# Designing a minibinder for a bacterial DNA methyltransferase

The target is a bacterial site-specific DNA-methyltransferase (adenine-specific), or possibly one domain of it.

Target sequence: MDNKKEIERNNLHATIWKIADELRGAIDGWDFKQYVLGILFYRYISENLTKYINDNEHKIGDHDFNYETCNDDDVDEEMKITLIKEKGFYIKPSFLFANIVKNAEKNENLNETLETVFNNIEGSSSGYDSEKNLKGLFNDIDVNNSRLGSTTQERNKRLARILIRIIYKNMDLLILKPYINKKEIPN

Starting binder and first reference: MSELLKKIKKFFAELAKSGDWESLIEVFQDARDVIKEFDDDDDDDDDEEFFEALDEFIEFLIELNKKQQ

The predicted pose of the binder on its target:
Amino acid sequence: MDNKKEIERNNLHATIWKIADELRGAIDGWDFKQYVLGILFYRYISENLTKYINDNEHKIGDHDFNYETCNDDDVDEEMKITLIKEKGFYIKPSFLFANIVKNAEKNENLNETLETVFNNIEGSSSGYDSEKNLKGLFNDIDVNNSRLGSTTQERNKRLARILIRIIYKNMDLLILKPYINKKEIPN
Amino acid sequence: MSELLKKIKKFFAELAKSGDWESLIEVFQDARDVIKEFDDDDDDDDDEEFFEALDEFIEFLIELNKKQQ
Repeated sequence: MDNKKEIERNNLHATIWKIADELRGAIDGWDFKQYVLGILFYRYISENLTKYINDNEHKIGDHDFNYETCNDDDVDEEMKITLIKEKGFYIKPSFLFANIVKNAEKNENLNETLETVFNNIEGSSSGYDSEKNLKGLFNDIDVNNSRLGSTTQERNKRLARILIRIIYKNMDLLILKPYINKKEIPN
Repeated sequence: MSELLKKIKKFFAELAKSGDWESLIEVFQDARDVIKEFDDDDDDDDDEEFFEALDEFIEFLIELNKKQQ
């Protein structure tokens, strides 16, 4: 009998509903859709690039290599060019999703930081075949966040930090938990 | 609304030759369900177009996963 699984699933649903109710009063539902999808995409390409780099370094013998902990200056221009040609874009270590999220609550300029990150990802493809695929990719995420006054600016930075934490937390719960507990859903 | 999903779809169609498509499918399915729960109080026609586009995008990822298998 899977009463424990049913209770855990109901608790997860209740947690999601509570977070949703708190956000509904603070953010337009349309803006929430754009934030969720855009940040999920940013997280994916960040983690995918990191895995690609780590796998390559591990194959050639550096089994402890971790791109997330590299300094930005550790990545030379030849490596950047190769990555852009192979993956279509480049994200420097400090702009990886994992590193941005670590400082999100303390970053009073999070919206400006994210705008800079997205501009850098798009700009990395400038002059390469992938430019047509990256240019303007993140435009829809940045609408109306970075131009508000200082008090409103602080509110938007707080909301952006809350959104990043919710997406990061939900990704850990929704993505990893189902894979760890990959069993048939009870009837 | 659907411009972001079109750009992301084009990105995956043209740049991402392989990936963890199963994880990505699960993520976007879960995101769809969360967004749907947020949106149940709203009767906006844009919501129907958004979810249709999202469903088409998820189906696109499922097709990519099948081809990689």

Every structure and binding effect described here is a computer prediction, not a measurement.

1. What happens when the binder's first helix takes the substitutions L5E and L15T? The mutant is predicted to bind far worse, so the reference stays. In the reference, L5 rests against target L37, and L15 against target G88, S130 and N133. The mutant cannot be placed reliably on the target, leaving its contacts unknown. A charge beside hydrophobic L37 is plausibly costly, though its effect cannot be separated from that of the shorter threonine.

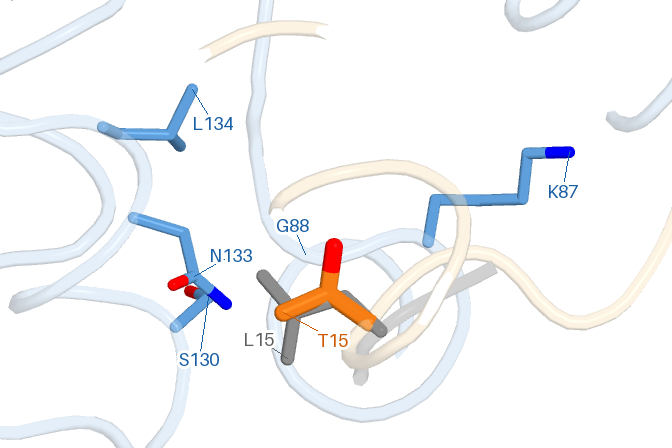
L15T near target G88, S130 and N133, with the old side chain in gray, the new one in orange and target residues in blue. Throughout, dashed lines are the polar contacts of just the one model drawn; the text goes by what most predictions agree on, which may be fewer bonds.

2. How do L24Y and I35V, both in the binder's second helix, affect binding? They are expected to reduce affinity, and neither is kept. Y24 meets target Y44 just as leucine does, so the larger ring finds no new partner. I35 touches target K33, V36 and L37, whereas valine, one carbon smaller, no longer reaches L37. That lost hydrophobic contact may account for part of the decline.

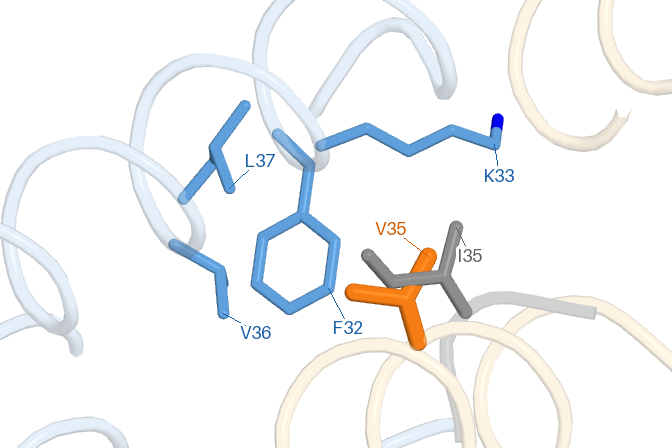
I35V beside target F32, K33, V36 and L37.

3. What if I35Q is combined with E26Q in the same helix and E14D in the first? This mutant is expected to be a much weaker binder and is dropped. Q35 retains target K33 but gives up V36 and L37, suggesting that a polar amide is a poor match for those aliphatic side chains. Binder F50 and F51 pick up target W30 and K33, respectively. The other substitutions look milder: D14 keeps the hydrogen bond to target N133 and also lies against it, while position 26 goes from no lasting contact to grazing target R9.

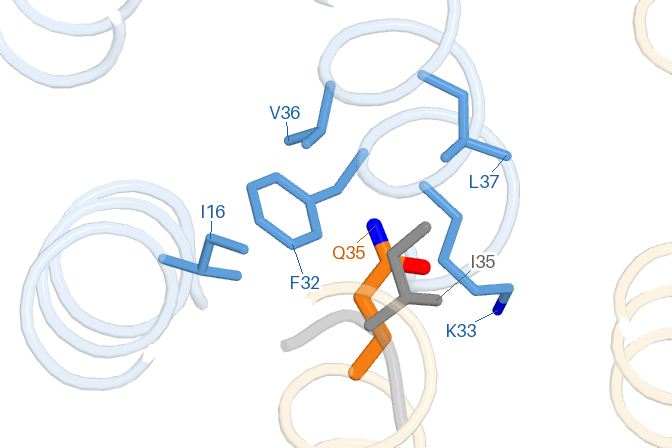
I35Q among target F32, K33, V36 and L37.

4. How does the binder respond to larger side chains, with M1Y at its N-terminus and V27F and A31M in the second helix? The result is a large predicted loss, and the reference is unchanged. Beforehand, M1 contacts target K33, V27 contacts target L40 and M171, and A31 sits at the edge of target V36 and L40. The mutant has no trustworthy bound model. Positions 27 and 31 are one helical turn apart, so enlarging both might crowd the surface around L40.

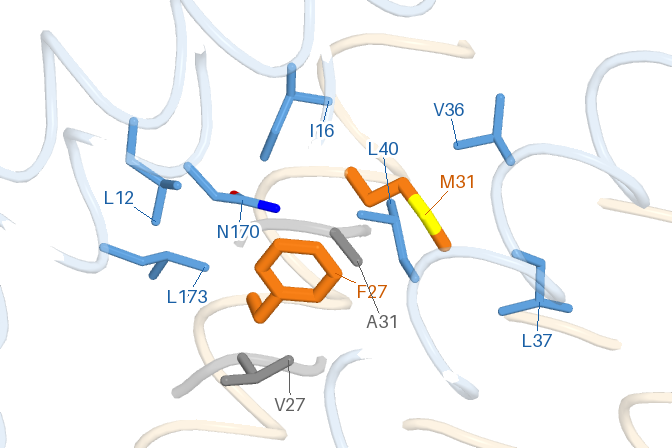
V27F and A31M with target I16, V36, L37 and L40.

5. What comes of K7R in the first helix and L24A in the second? The mutant is predicted to bind better and becomes the reference. K7 lies against target G136 and L137 and hydrogen-bonds to the G136 backbone. R7 bonds to both backbones and adds a salt bridge with target D140, a natural role for a guanidinium group with several hydrogen-bond donors. A24, though small, still touches target Y44. The binder also shifts, bringing its F28 onto target F41 and its A31 onto target L40, while its V27 and V34 leave target M171 and I16. Either substitution could contribute to the gain.

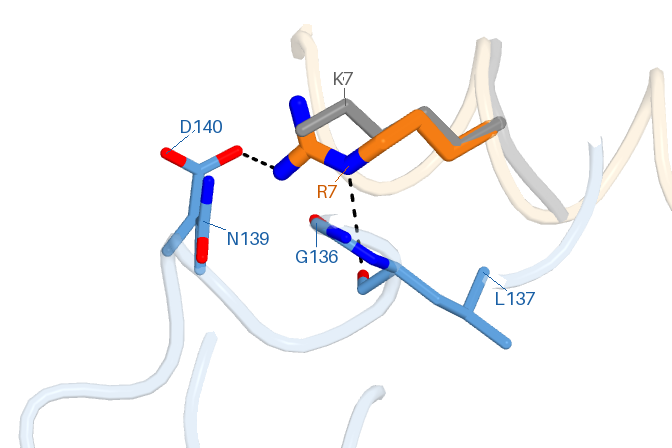
K7R next to target G136, L137, N139 and D140.

6. What is the effect of placing hydroxyl groups in the second helix through V27T and F38Y? The pair is expected to enhance affinity, and both are carried forward. Threonine has much the same shape as valine and preserves the contact with target L40. In the reference F38 touches target A20 and F32, and Y38 extends this to L23 and R24. Elsewhere, binder S2 gains a hydrogen bond to target Q34 and binder L4 reaches target I141, while binder A31 loses its hold on L40. The tyrosine's broader footprint may matter, but it is not tested alone.

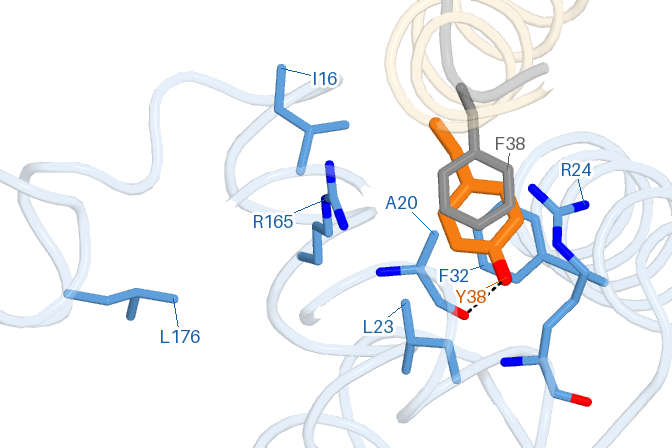
F38Y among target A20, L23, R24 and F32.

7. How does the design fare with L5P in the first helix plus A24D and F28M in the second? These substitutions are expected to hurt badly and are discarded. In the reference, L5 brushes target L37, A24 meets target Y44, and F28 covers target L37 and F41. No dependable placement emerges for the mutant, so only general chemistry offers reasons. Proline can disrupt a helix, aspartate puts a charge against an aromatic ring, and methionine trades a flat packing surface for a flexible chain.

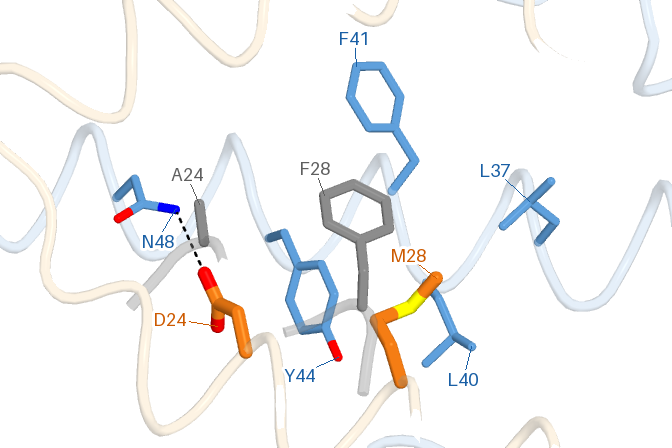
F28M and A24D with target L37, L40, F41 and Y44.

8. What follows from one substitution in each helix, E14Q, Y38F and L54G? Predicted affinity falls sharply, so the reference stands. Q14 maintains the hydrogen bond to target N133. F38 keeps target A20 and R24 but exchanges L23 and F32 for W17. Near the N-terminus, binder S2 and L4 lose target Q34 as binder M1 settles on target W30 and L37. L54 only skims target L37 and G54 has no stable contact, but glycine may destabilize the third helix, a cost that interface contacts would not show.

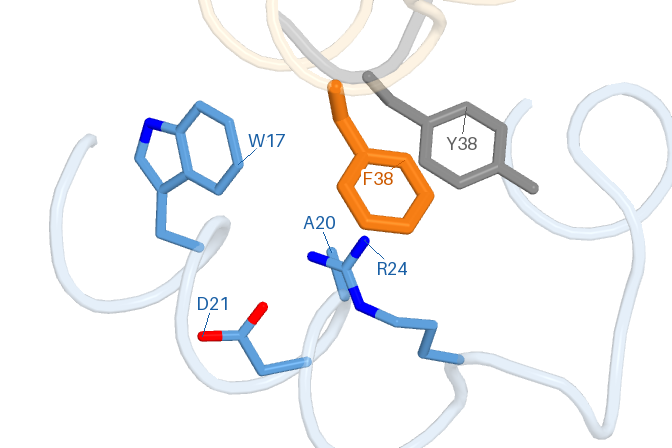
Y38F near target W17, A20, D21 and R24, with the old binder overlaid on the new pose.

9. What if Y38F comes instead with T27D and, in the loop after the second helix, D41F? The mutant is expected to be a weaker binder and is set aside. D27 makes only marginal contact with target L40, a hydrophobic partner that probably suits threonine better than a carboxylate. F38 touches target G29 and F32, leaving A20, L23 and R24. Position 41 moves from grazing target W17 to lying against R24, and binder S2 loses its bond to target Q34. The new aromatic contact apparently does not offset the losses.

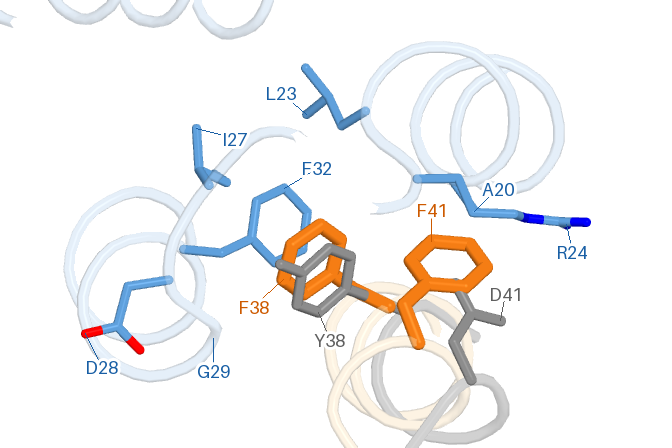
Y38F and D41F near target R24, G29 and F32, with the old binder superimposed on the new pose.

10. What do Y38L and the third-helix substitution N65E do together? Predicted binding is about the same, and the reference is retained. Position 65 has no persistent target contact in either form. L38 keeps target F32 but loses A20, L23 and R24. The contacts do not explain why this costs so little, though the result suggests that an aromatic ring is not essential here.

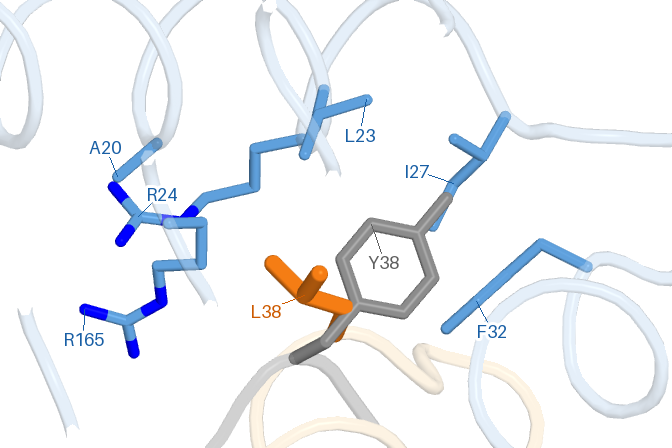
Y38L beside target A20, L23, R24 and F32.

11. How about L5F in the first helix with D41Q in the loop? A much weaker binder is predicted, and neither substitution survives. Both actually firm up faint contacts, F5 with target L37 and Q41 with target W17. However, binder S2 loses its hydrogen bond to target Q34, binder L4 leaves target Q34 and I141, and binder M1 and D47 meet target W30. The bulky ring may displace the start of the helix, so that a closer local contact comes at its neighbours' expense.

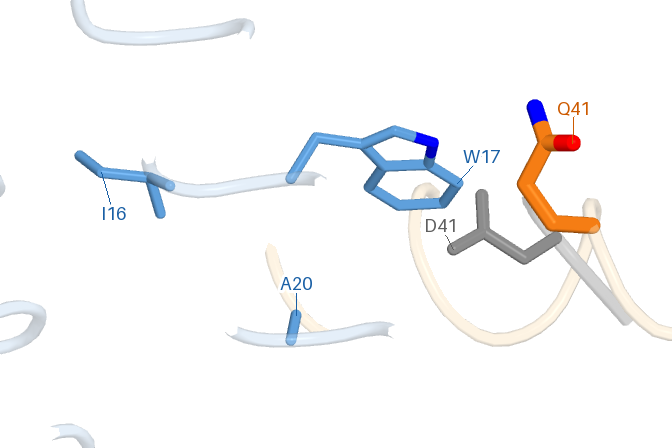
D41Q next to target I16, W17 and A20.

12. What changes when the first helix carries L4Y and K10Q? Affinity is expected to drop steeply, leaving the reference in place. L4 fits among target Q34, L37 and I141 and has a backbone hydrogen bond with target D140. Y4 instead contacts target L37, G38 and L137. Binder R7 loses its salt bridge with D140, and binder S2 its bond to Q34. Position 10 stays at the fringe near target N133, so a poorly accommodated tyrosine seems the likelier cause.

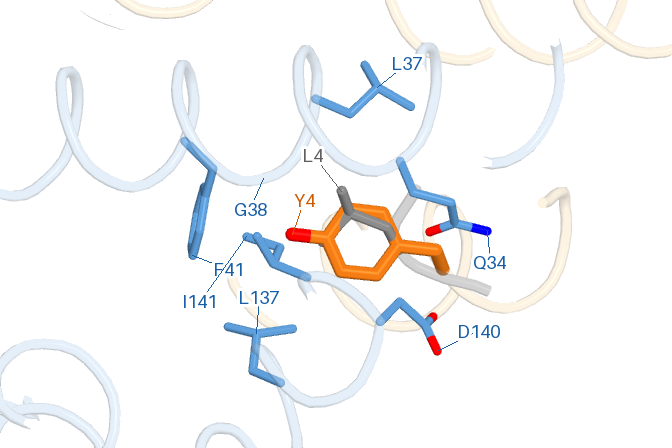
L4Y among target Q34, L37, G38, L137, D140 and I141.

13. What results from I8L in the first helix with D33E and V34I in the second? There is a predicted gain, and this mutant becomes the reference. L8 meets target F41 just as isoleucine does. D33 has no regular partner, whereas the longer E33 forms a salt bridge with target K169. V34 contacts only target V36, while I34 also reaches F32, R165 and I166. Nearby, binder I35 gains target L37 and binder E37 a backbone hydrogen bond with target R24. An extra carbon at each of positions 33 and 34 plausibly supplies reach without altering chemistry, although no substitution is isolated.

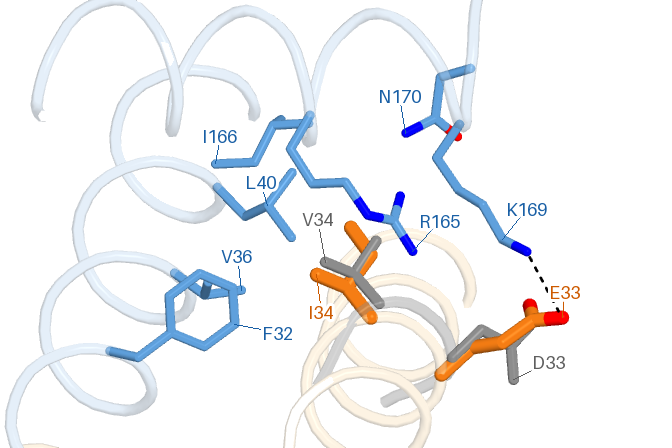
V34I and D33E facing target F32, V36, R165, I166 and K169.

14. How does the second helix perform with E33D, E37N and Y38L? The mutant is predicted to bind worse and is not adopted. D33 falls short of target K169. N37 loses the glutamate's salt bridge with target R165 and its backbone bond with target R24. In the current reference, Y38 hydrogen-bonds to the backbone of target L23 and I27, while L38 offers only nonpolar contact with target A20, L23 and F32. Since Y38L is tolerated in mutant 10, the lost salt bridges are the more likely explanation, though the tyrosine may matter more in this setting.

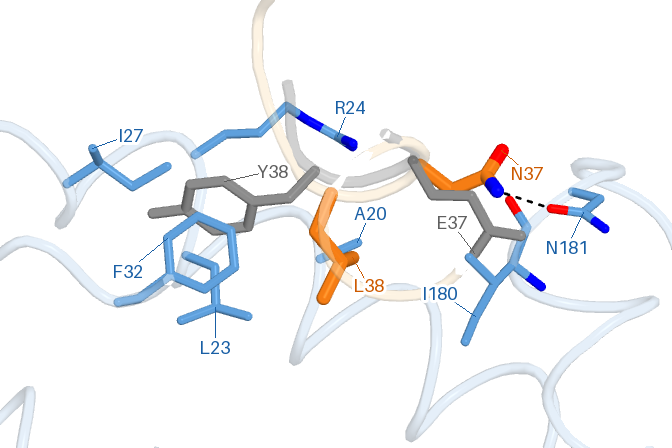
Y38L and E37N near target A20, L23, R24, I27 and F32.

15. What happens with M1T at the N-terminus, L15T in the first helix and Y38W in the second? Affinity is expected to be essentially unchanged, so the reference stays. Position 1 goes from no stable contact to brushing target W30. T15 replaces leucine's packing against target G88, S130 and N133 with a hydrogen bond to N133. W38 loses the bonds to target L23 and I27, but keeps the backbone bond with R24 and lies against R24, G29 and F32. These exchanges may balance out, and the tolerance of L15T hints that L5E is the greater problem in mutant 1.

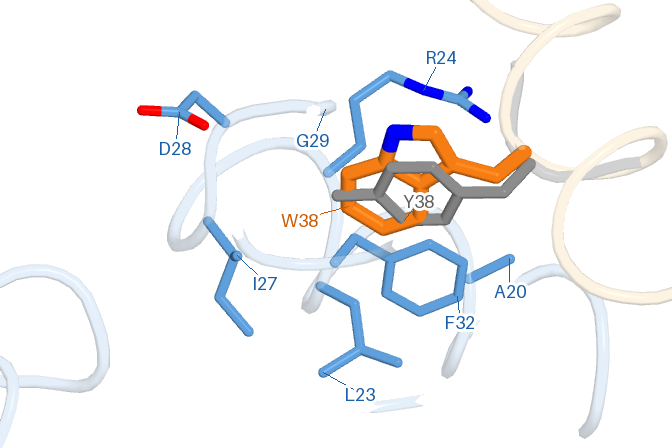
Y38W beside target L23, R24, I27, G29 and F32.

The best design overall is mutant 13, which carries K7R, I8L, L24A, V27T, D33E, V34I and F38Y. It is predicted to bind far better than the starting binder, and its interface is modelled with confidence.

Final sequence: MSELLKRLKKFFAELAKSGDWESAIETFQDAREIIKEYDDDDDDDDDEEFFEALDEFIEFLIELNKKQQ

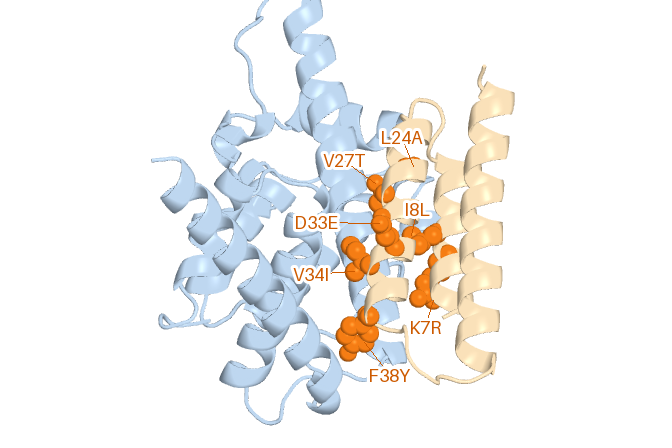
The whole final complex, with the target in pale blue, the binder in pale orange and side chains that differ from the start as orange spheres.

For this target, the predictions favor a closely fitted hydrophobic face over the helix bearing target V36, L37, L40, F41 and Y44. The binder supplies it through aliphatic L4, L5, L8, I34 and I35 and aromatic F11, F12, F28 and F50, of which F11, F12 and F50 are never varied. Small, uncharged side chains such as alanine and threonine suit binder positions 24 and 27.

Around that face, the predictions favor charged side chains long enough to reach their partners: binder R7 for target D140 and the nearby loop backbone, and binder E33 and E37 for target K169 and R165. Binder position 38 takes a large side chain against target F32. Tyrosine adds hydrogen bonds there, although leucine and tryptophan each appear in a mutant with unchanged predicted binding.

The predictions disfavor mutants with acidic residues at binder positions 5, 24 or 27, bulky rings at 4, 5, 24 or 27, a smaller or polar replacement for I35, or proline or glycine introduced into a helix. Because every mutant combines substitutions, these preferences are inferences about individual positions.